Shaping a minibinder for tRNA 2-thiouridine synthesizing protein D

A surface that mixes nonpolar and charged side chains poses a chemical problem: a binder must displace water from the former without stranding the latter. The site considered here, on tRNA 2-thiouridine synthesizing protein D from Gammaproteobacteria, presented such a mixture.

Target sequence: MKYSLLVLGSPQSTPAVRSALRFAEAAVASGHELFRVFFFHDAVTTGNGYTVTPQDQESLPQAWQTFGQAHNVDMVLCISSALRRGVVNTRESDRYKLQGANALEGFDLSGLGQWVEAMLVSDRIVTFGG

Starting minibinder, 77 residues: SLHKLWEDIKNEGDFYNFLDDVLKVLEEGKKKDGASNEKMYEVLLEVIDFIRRFMPPYPFMDEALEDMVKKFKKIFQ

The predicted pose of the binder on its target:
């Protein structure tokens, strides 16, 4: 089956982002395809490359990055959610004349159209959080 | 493609343009994917639910969403 995931909820205050990663890992291990993972609202902070995780804890940004690279999964941060929360890539940093960019490599900033496409292409949509 | 920011929707016209872009994405997706009209309608309802849950409650939202459904029915009959 082809899945896409909608992820809501802060990686710091809810289990949603971790639960989504465990589902994604299980889905791929079971021979399913992940088309896209879309991070919305507070979940966009998963793509913040400046997130400092205590050494005795799993880094969710890095865990998602590693997973997405290993399986060529398209990982998208909702651009309006990201910009409002100070998560920016080089393009948006230049556009708004900011200093530097903090979006972790492997996460793309894009809009609702990417999620609408995922709903069309996928056999199943699974939502985490919200 | 649909990549407009929420903050870029400043008036009713911008919102109608955004909804027209949603319909264009659905139309292109049907052509590429060959999905049934029933599947397309299910996706439309999910997009509407998403808009209502996560976008600002614009005073013109209900009327605009109804108009989008009417346009959808014309396109996908």
């Amino acid at each position: 089956m082809k899945y896409s995931l909608l992820v809501l909820g802060s990686p710091q205050s809810t289990p949603a982002v971790r639960s989504a990663l465990r589902f994604a890992e299980a889905a791929v291990a079971s021979g399913h395809e992940l088309f896209r993972v879309f991070f919305f609202h507070d979940a966009v902070t998963t793509g913040n490359g400046y997130t400092v995780t205590p050494q005795d804890q799993e880094s969710l940004p890095q865990a998602w990055q590693t997973f997405g690279q290993a399986h060529n999964v398209d990982m998208v941060l909702c651009i309006s959610s990201a910009l409002r929360r100070g998560v920016v890539n080089t393009r948006e940093s230049d556009r708004y004349k900011l200093q530097g960019a903090n979006a972790l490599e492997g996460f793309d900033l894009s809009g609702l159209g990417q999620w609408v496409e995922a709903m069309l292409v996928s056999d199943r949509i699974v939502t985490f959080g919200g | 493609s649909l990549h407009k920011l929420w903050e870029d929707i400043k008036n009713e016209g911008d919102f109608y343009n955004f909804l027209d872009d949603v319909l264009k994405v659905l139309e292109e997706g049907k052509k590429k994917d060959g999905a049934s009209n029933e599947k397309m309608y299910e996706v439309l309802l999910e997009v509407i639910d998403f808009i209502r849950r996560f976008m600002p409650p614009y005073p013109f939202m209900d009327e605009a969403l109804e108009d989008m459904v009417k346009k959808f029915k014309k396109i996908f009959q």

All structures and outcomes below came from computed predictions of the interface, not from measured affinities. Each design was compared with its parent, the best design up to that point. Target residues are identified as such; all others belong to the binder.

The first replacement was E to S at position 7, in a loop. The starting design had no reliably modelled placement on the target, so E7 had no assignable partners. In essence, the replacement left predicted binding about as it was. The placement remained uncertain, and the parent was kept.

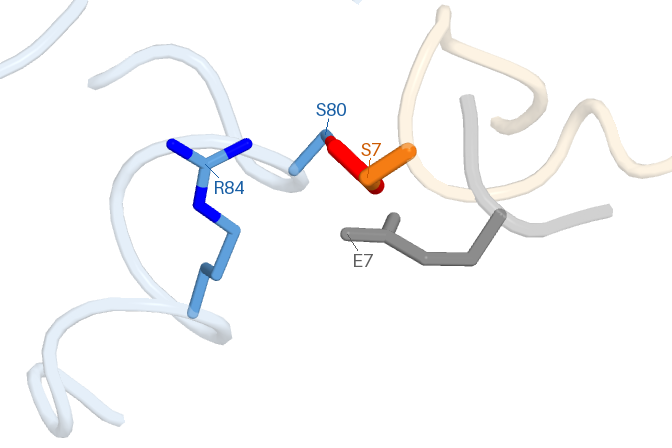
E to S at position 7 near target S80 and R84, with the old side chain gray, the new one orange and target residues blue. Dashes in these pictures mark polar contacts in a single prediction; a bond that most other predictions lack is treated as absent in the text.

The next design combined L to S at loop position 5 with G to L at position 29 in helix 1, again with no earlier contacts to consult. It was expected to bind more avidly than the parent. A defined complex emerged, with S5 hydrogen bonding to target S80, partly through backbone, and L29 resting against target V116 and E117. Polar pairing, nonpolar burial and a steadier helix may all have helped, but neither replacement was tested alone. Both were carried forward.

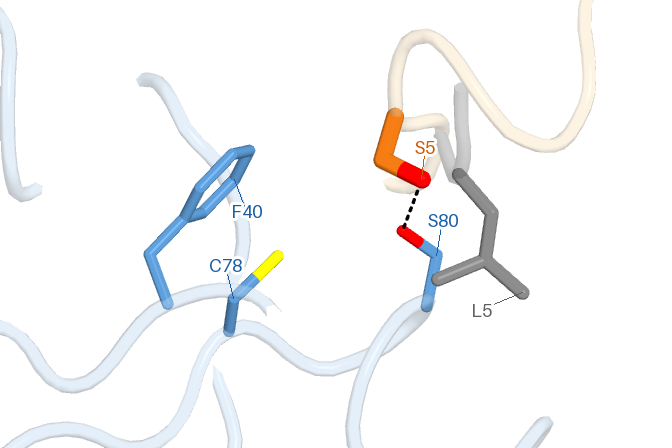
L to S at position 5 near target F40, C78 and S80, with the parent overlaid on the new pose.

E to P at position 7 was then paired with R to A at position 53 in helix 2. E7 now lay against target H41 and R84, with a backbone hydrogen bond to that arginine and salt bridges to target R84 and R85; R53 only grazed target T127. The predicted effect was unfavorable for binding. Neither new residue held a contact, although L2 and K4 gained backbone hydrogen bonds to target G113 and L112, respectively. Lost charge pairing was a plausible cause, but the two replacements could not be separated.

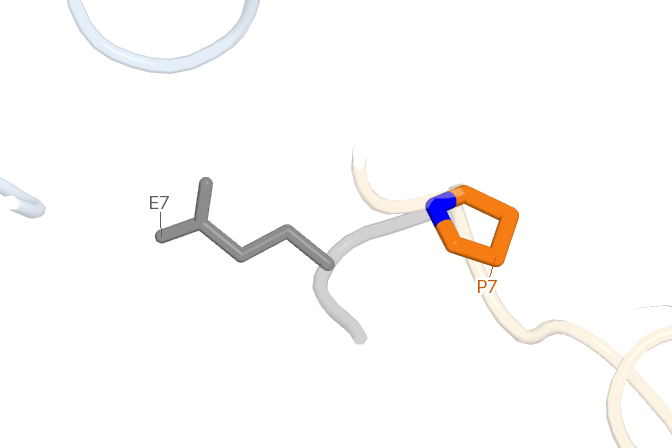
E to P at position 7, with the parent overlaid on the new pose and no target residue near enough to draw.

D to E at position 8 lengthened a loop residue that formed a salt bridge with target R84. Computed affinity was roughly maintained. E8 merely brushed target S80, suggesting that this particular bridge was dispensable. The parent kept D8.

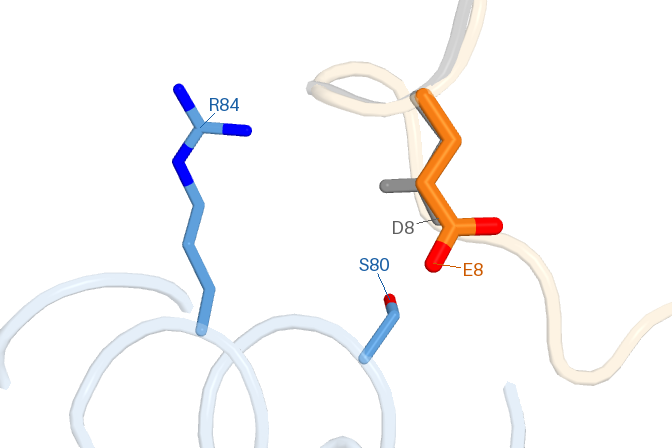
D to E at position 8 near target S80 and R84.

V to Y at position 43 altered a helix 2 residue seated against target M119 and L120. What this did was reduce predicted binding. The binder could no longer be placed reliably, perhaps because tyrosine was too large for the space valine had occupied.

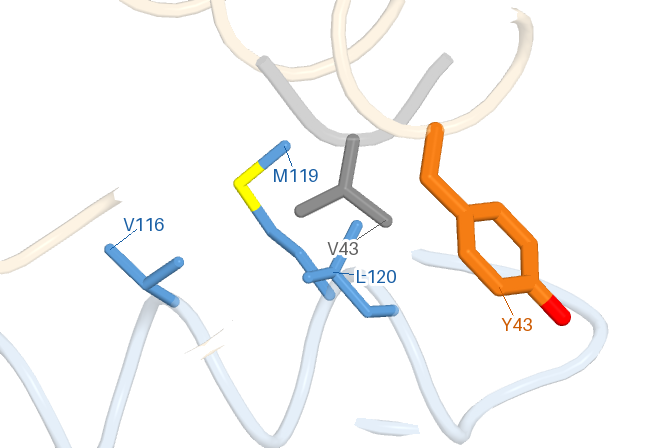
V to Y at position 43 near target V116, M119 and L120.

One helical turn along, V to W at position 47 enlarged a side chain that touched target V116. This binder was expected to bind less avidly than the parent. W47 reached target L112, V116 and M119, so the contacts alone did not explain the decline. The bulky ring may have disturbed the fit around it.

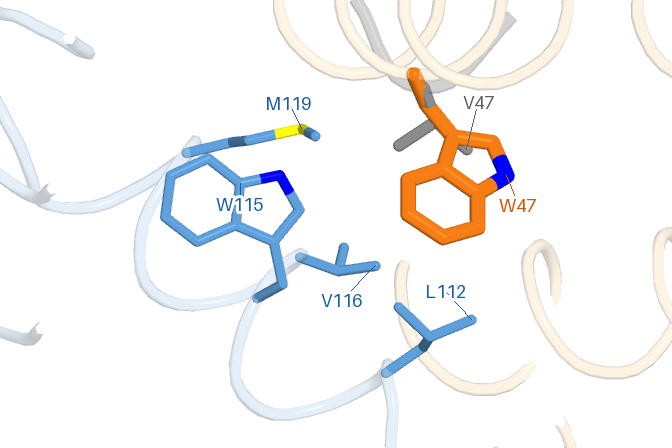
V to W at position 47 near target L112, W115, V116 and M119.

Another design joined E to V at position 7 with E to F at position 46 in helix 2. E7 had engaged target H41, R84 and R85, while E46 had just reached target M119. The modelled effect on binding was unfavorable. F46 settled against target L6, W115 and M119, but V7 only skimmed target R84 and Y96. The binder shifted, and F18, V25 and D33 lost their packing. Either the missing salt bridges or displacement by the new ring could have been responsible.

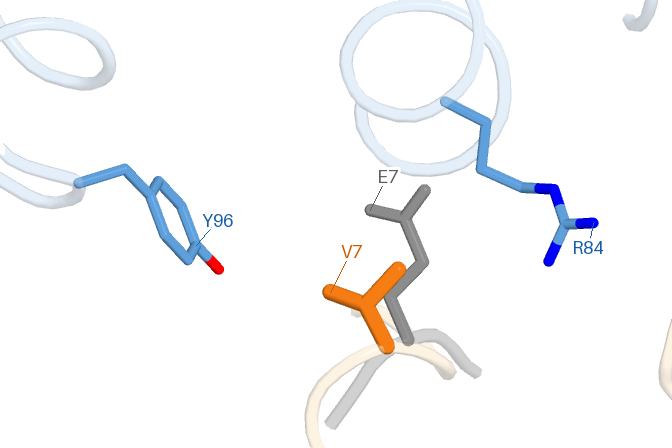
E to V at position 7 near target R84 and Y96, with the parent overlaid on the new pose.

L to V at position 2 shortened a loop side chain lying on target L112. Predicted affinity held about level. V2 made only glancing contact with target G111, while V22 gained packing on target L112, possibly in compensation. The parent was retained.

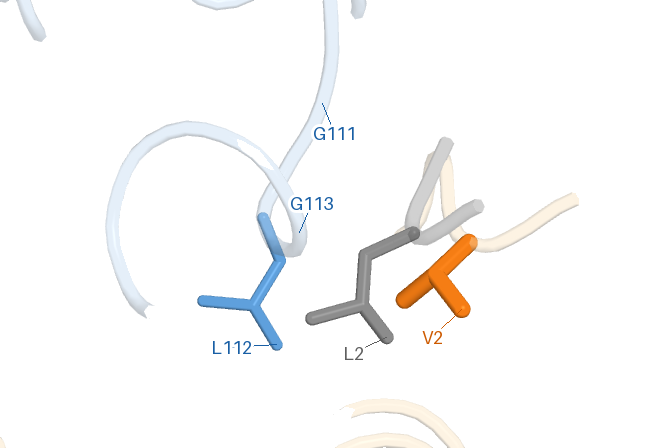
L to V at position 2 near target G111, L112 and G113.

E to A at position 7 changed, on its own, the residue that met target H41, R84 and R85. What this replacement did was sharply reduce predicted binding. No dependable arrangement of the complex remained. Alanine cannot pair with arginine, so the glutamate had probably anchored the loop. Serine had presumably cost nothing earlier because the starting design had no settled interface to lose.

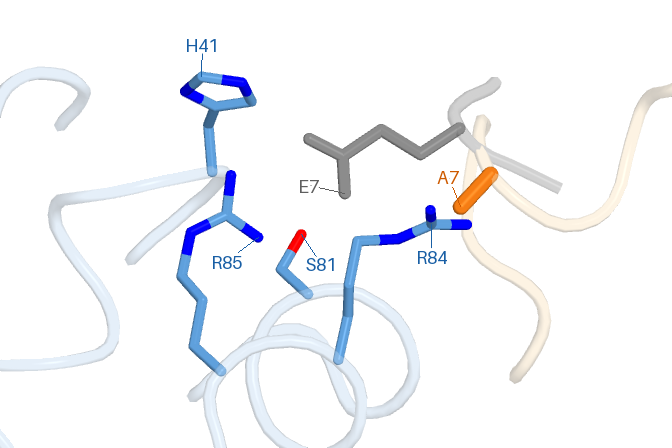
E to A at position 7, overlaid on the parent's pose, near target H41, S81, R84 and R85.

D to H at position 33 replaced a helix 1 residue that leaned on target L120. The resulting binder was expected to bind far more avidly than the parent. H33 hydrogen bonded to target E117 and packed against target E117, L120 and V121, while S5 and W6 gained packing in the loop. Histidine likely removed repulsion between two acids and supplied a ring suited to both polar and nonpolar neighbors. This design became the parent.

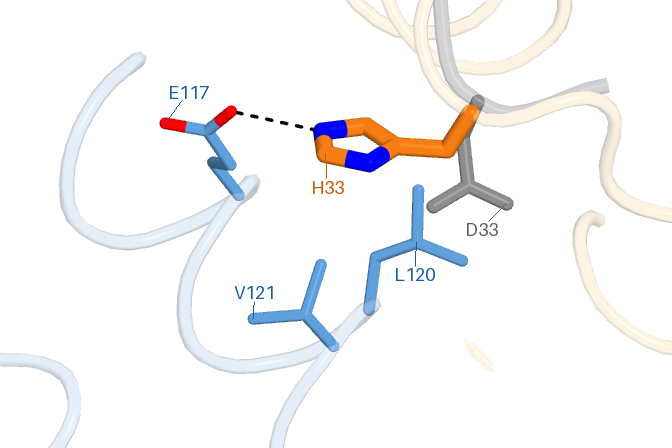
D to H at position 33 near target E117, L120 and V121.

H to Q at position 33 then exchanged that ring, which touched target E117, L120 and V121, for an amide. The predicted effect was strongly unfavorable for binding. Q33 kept only target L120, and F54 left target F40. Glutamine can also donate hydrogen bonds, so the shape of histidine apparently mattered as well.

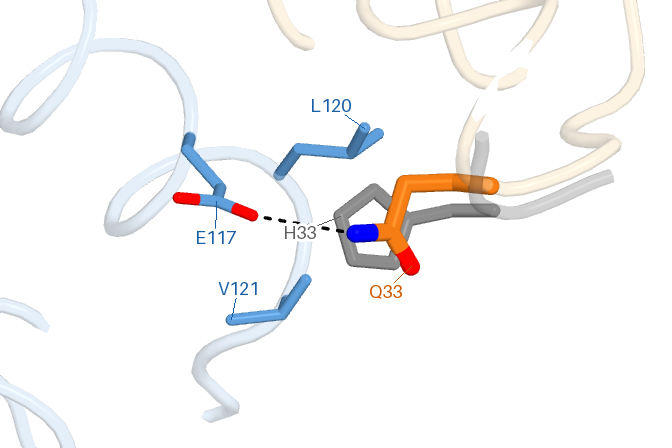
H to Q at position 33 near target E117, L120 and V121.

L to P at position 26 changed a helix 1 residue that scarcely met target V116. Computed affinity worsened greatly. P26 had no lasting contact, and F50 lost its packing on target M119, although other contacts appeared. Proline lacks the backbone hydrogen that a helix needs and probably distorted the scaffold behind the interface.

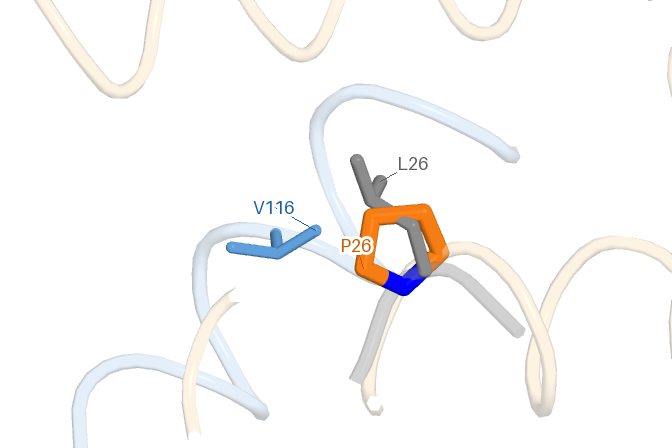
L to P at position 26 near target V116.

V to Y at position 43 was tried again in the parent carrying H33, where valine still contacted target M119 and L120. What it did here was cut predicted binding severely. Once more the complex had no reliable geometry, consistent with too little room for an aromatic ring.

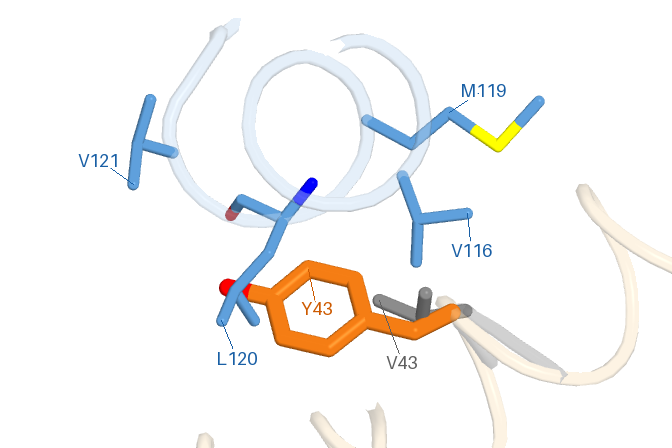
V to Y at position 43, overlaid on the parent's pose, near target V116, M119, L120 and V121.

M to F at position 55 involved a loop residue with no persistent target partner. The binder carrying it was expected to bind more avidly than the parent. F55 likewise held no contact. Elsewhere, L2, H3 and W6 gained packing on target G113, I79 and H41, respectively, while other packing disappeared. These exchanges did not clearly explain the gain, which may have been indirect. F55 was carried forward.

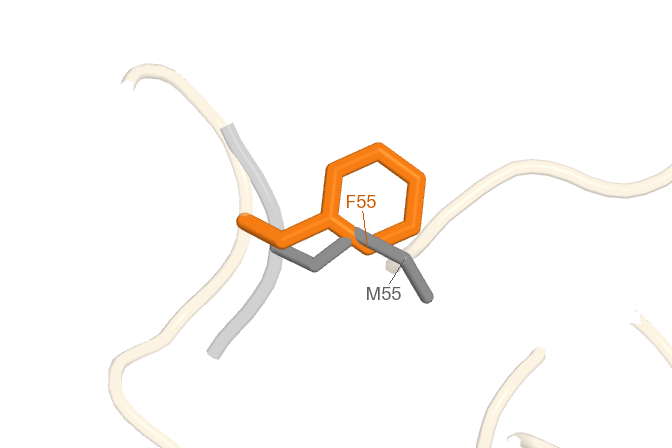
M to F at position 55, with no target residue near enough to draw.

H to E at position 3 introduced an acid where the loop rested on target I79. The modelled effect was about neutral for binding. E3 made the same contact, which seemed to need neither a ring nor a particular charge. The parent kept H3.

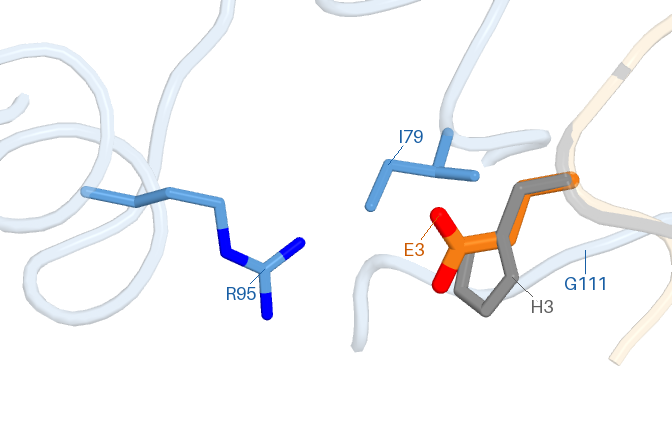
H to E at position 3 near target I79, R95 and G111.

V to A at position 47 trimmed the side chain that met target V116. Predicted affinity fell steeply. A47 lost that contact and only grazed target M119, probably leaving a gap. Together with the tryptophan result, this suggested a space fitted to a residue of intermediate size.

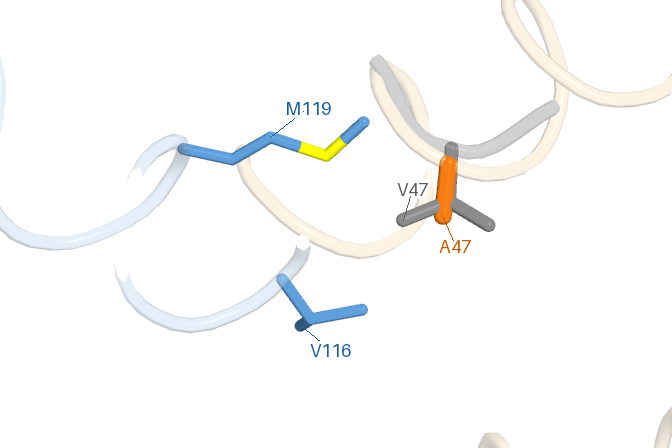
V to A at position 47 near target V116 and M119.

E to Y at position 7 put an aromatic residue in place of the acid paired with target R84 and R85. In essence, this reduced predicted binding. Y7 lay against target S80 and R84 without salt bridges, while L2 lost its hold on target L112 and H3 left target I79. Packing apparently could not make up for charge pairing.

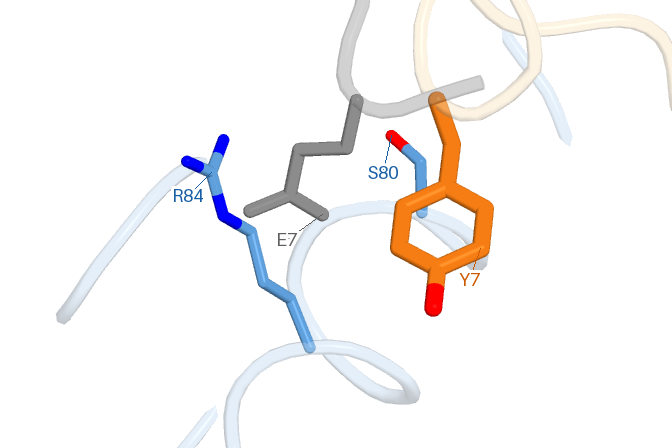
E to Y at position 7 near target S80 and R84, with the parent overlaid on the new pose.

W to D at position 6 put a small acid where a large loop residue had rested against target H41. This binder was expected to bind more avidly than the parent. D6 preserved the contact and added a hydrogen bond to the same histidine, while S5 gained packing on target L112. A compact hydrogen bond acceptor probably suited this spot better than an indole ring, and D6 was kept.

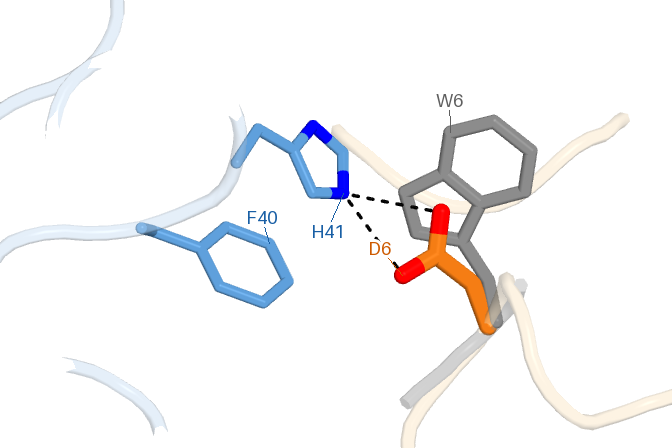
W to D at position 6 near target F40 and H41.

That design was the best overall. It carried S5, D6, L29, H33 and F55, had a confidently modelled interface, and was predicted to bind far better than the start.

Final sequence: SLHKSDEDIKNEGDFYNFLDDVLKVLEELKKKHGASNEKMYEVLLEVIDFIRRFFPPYPFMDEALEDMVKKFKKIFQ

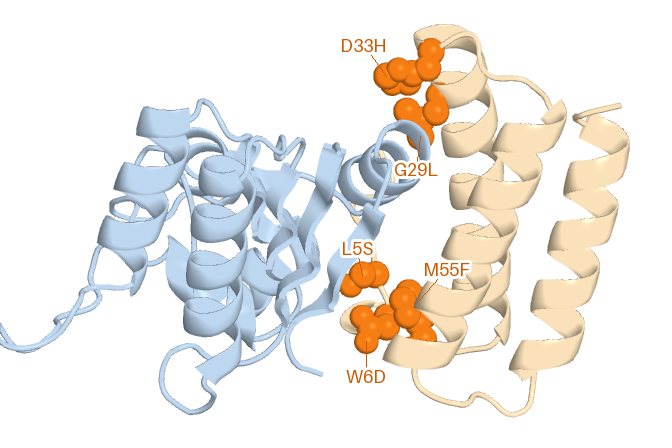
The whole final complex, with the target pale blue, the binder pale orange and side chains that differ from the start as orange spheres.

Taken together, the predictions favored a binder that covered the target's nonpolar patch with two helices and met its polar rim with a loop. In the loop, they favored glutamate at position 7 for target R84 and R85, and aspartate at position 6 for target H41. Positions 2, 3 and 8 tolerated the replacements tried. On helix 1, they favored histidine at position 33 against target E117, L120 and V121. Leucine at position 29 covered target V116 and E117, though its benefit was seen only together with S5.

On helix 2, the predictions favored valine at positions 43 and 47, facing target V116, M119 and L120. F18, F50 and F54 supplied aromatic packing in the final model but were never varied, and phenylalanine was preferred at position 55 without direct contact. The changes to avoid, on this computed evidence, were an uncharged residue at position 7, aspartate or glutamine at 33, large rings at 43 or 47, alanine at 47, and proline within helix 1 at position 26.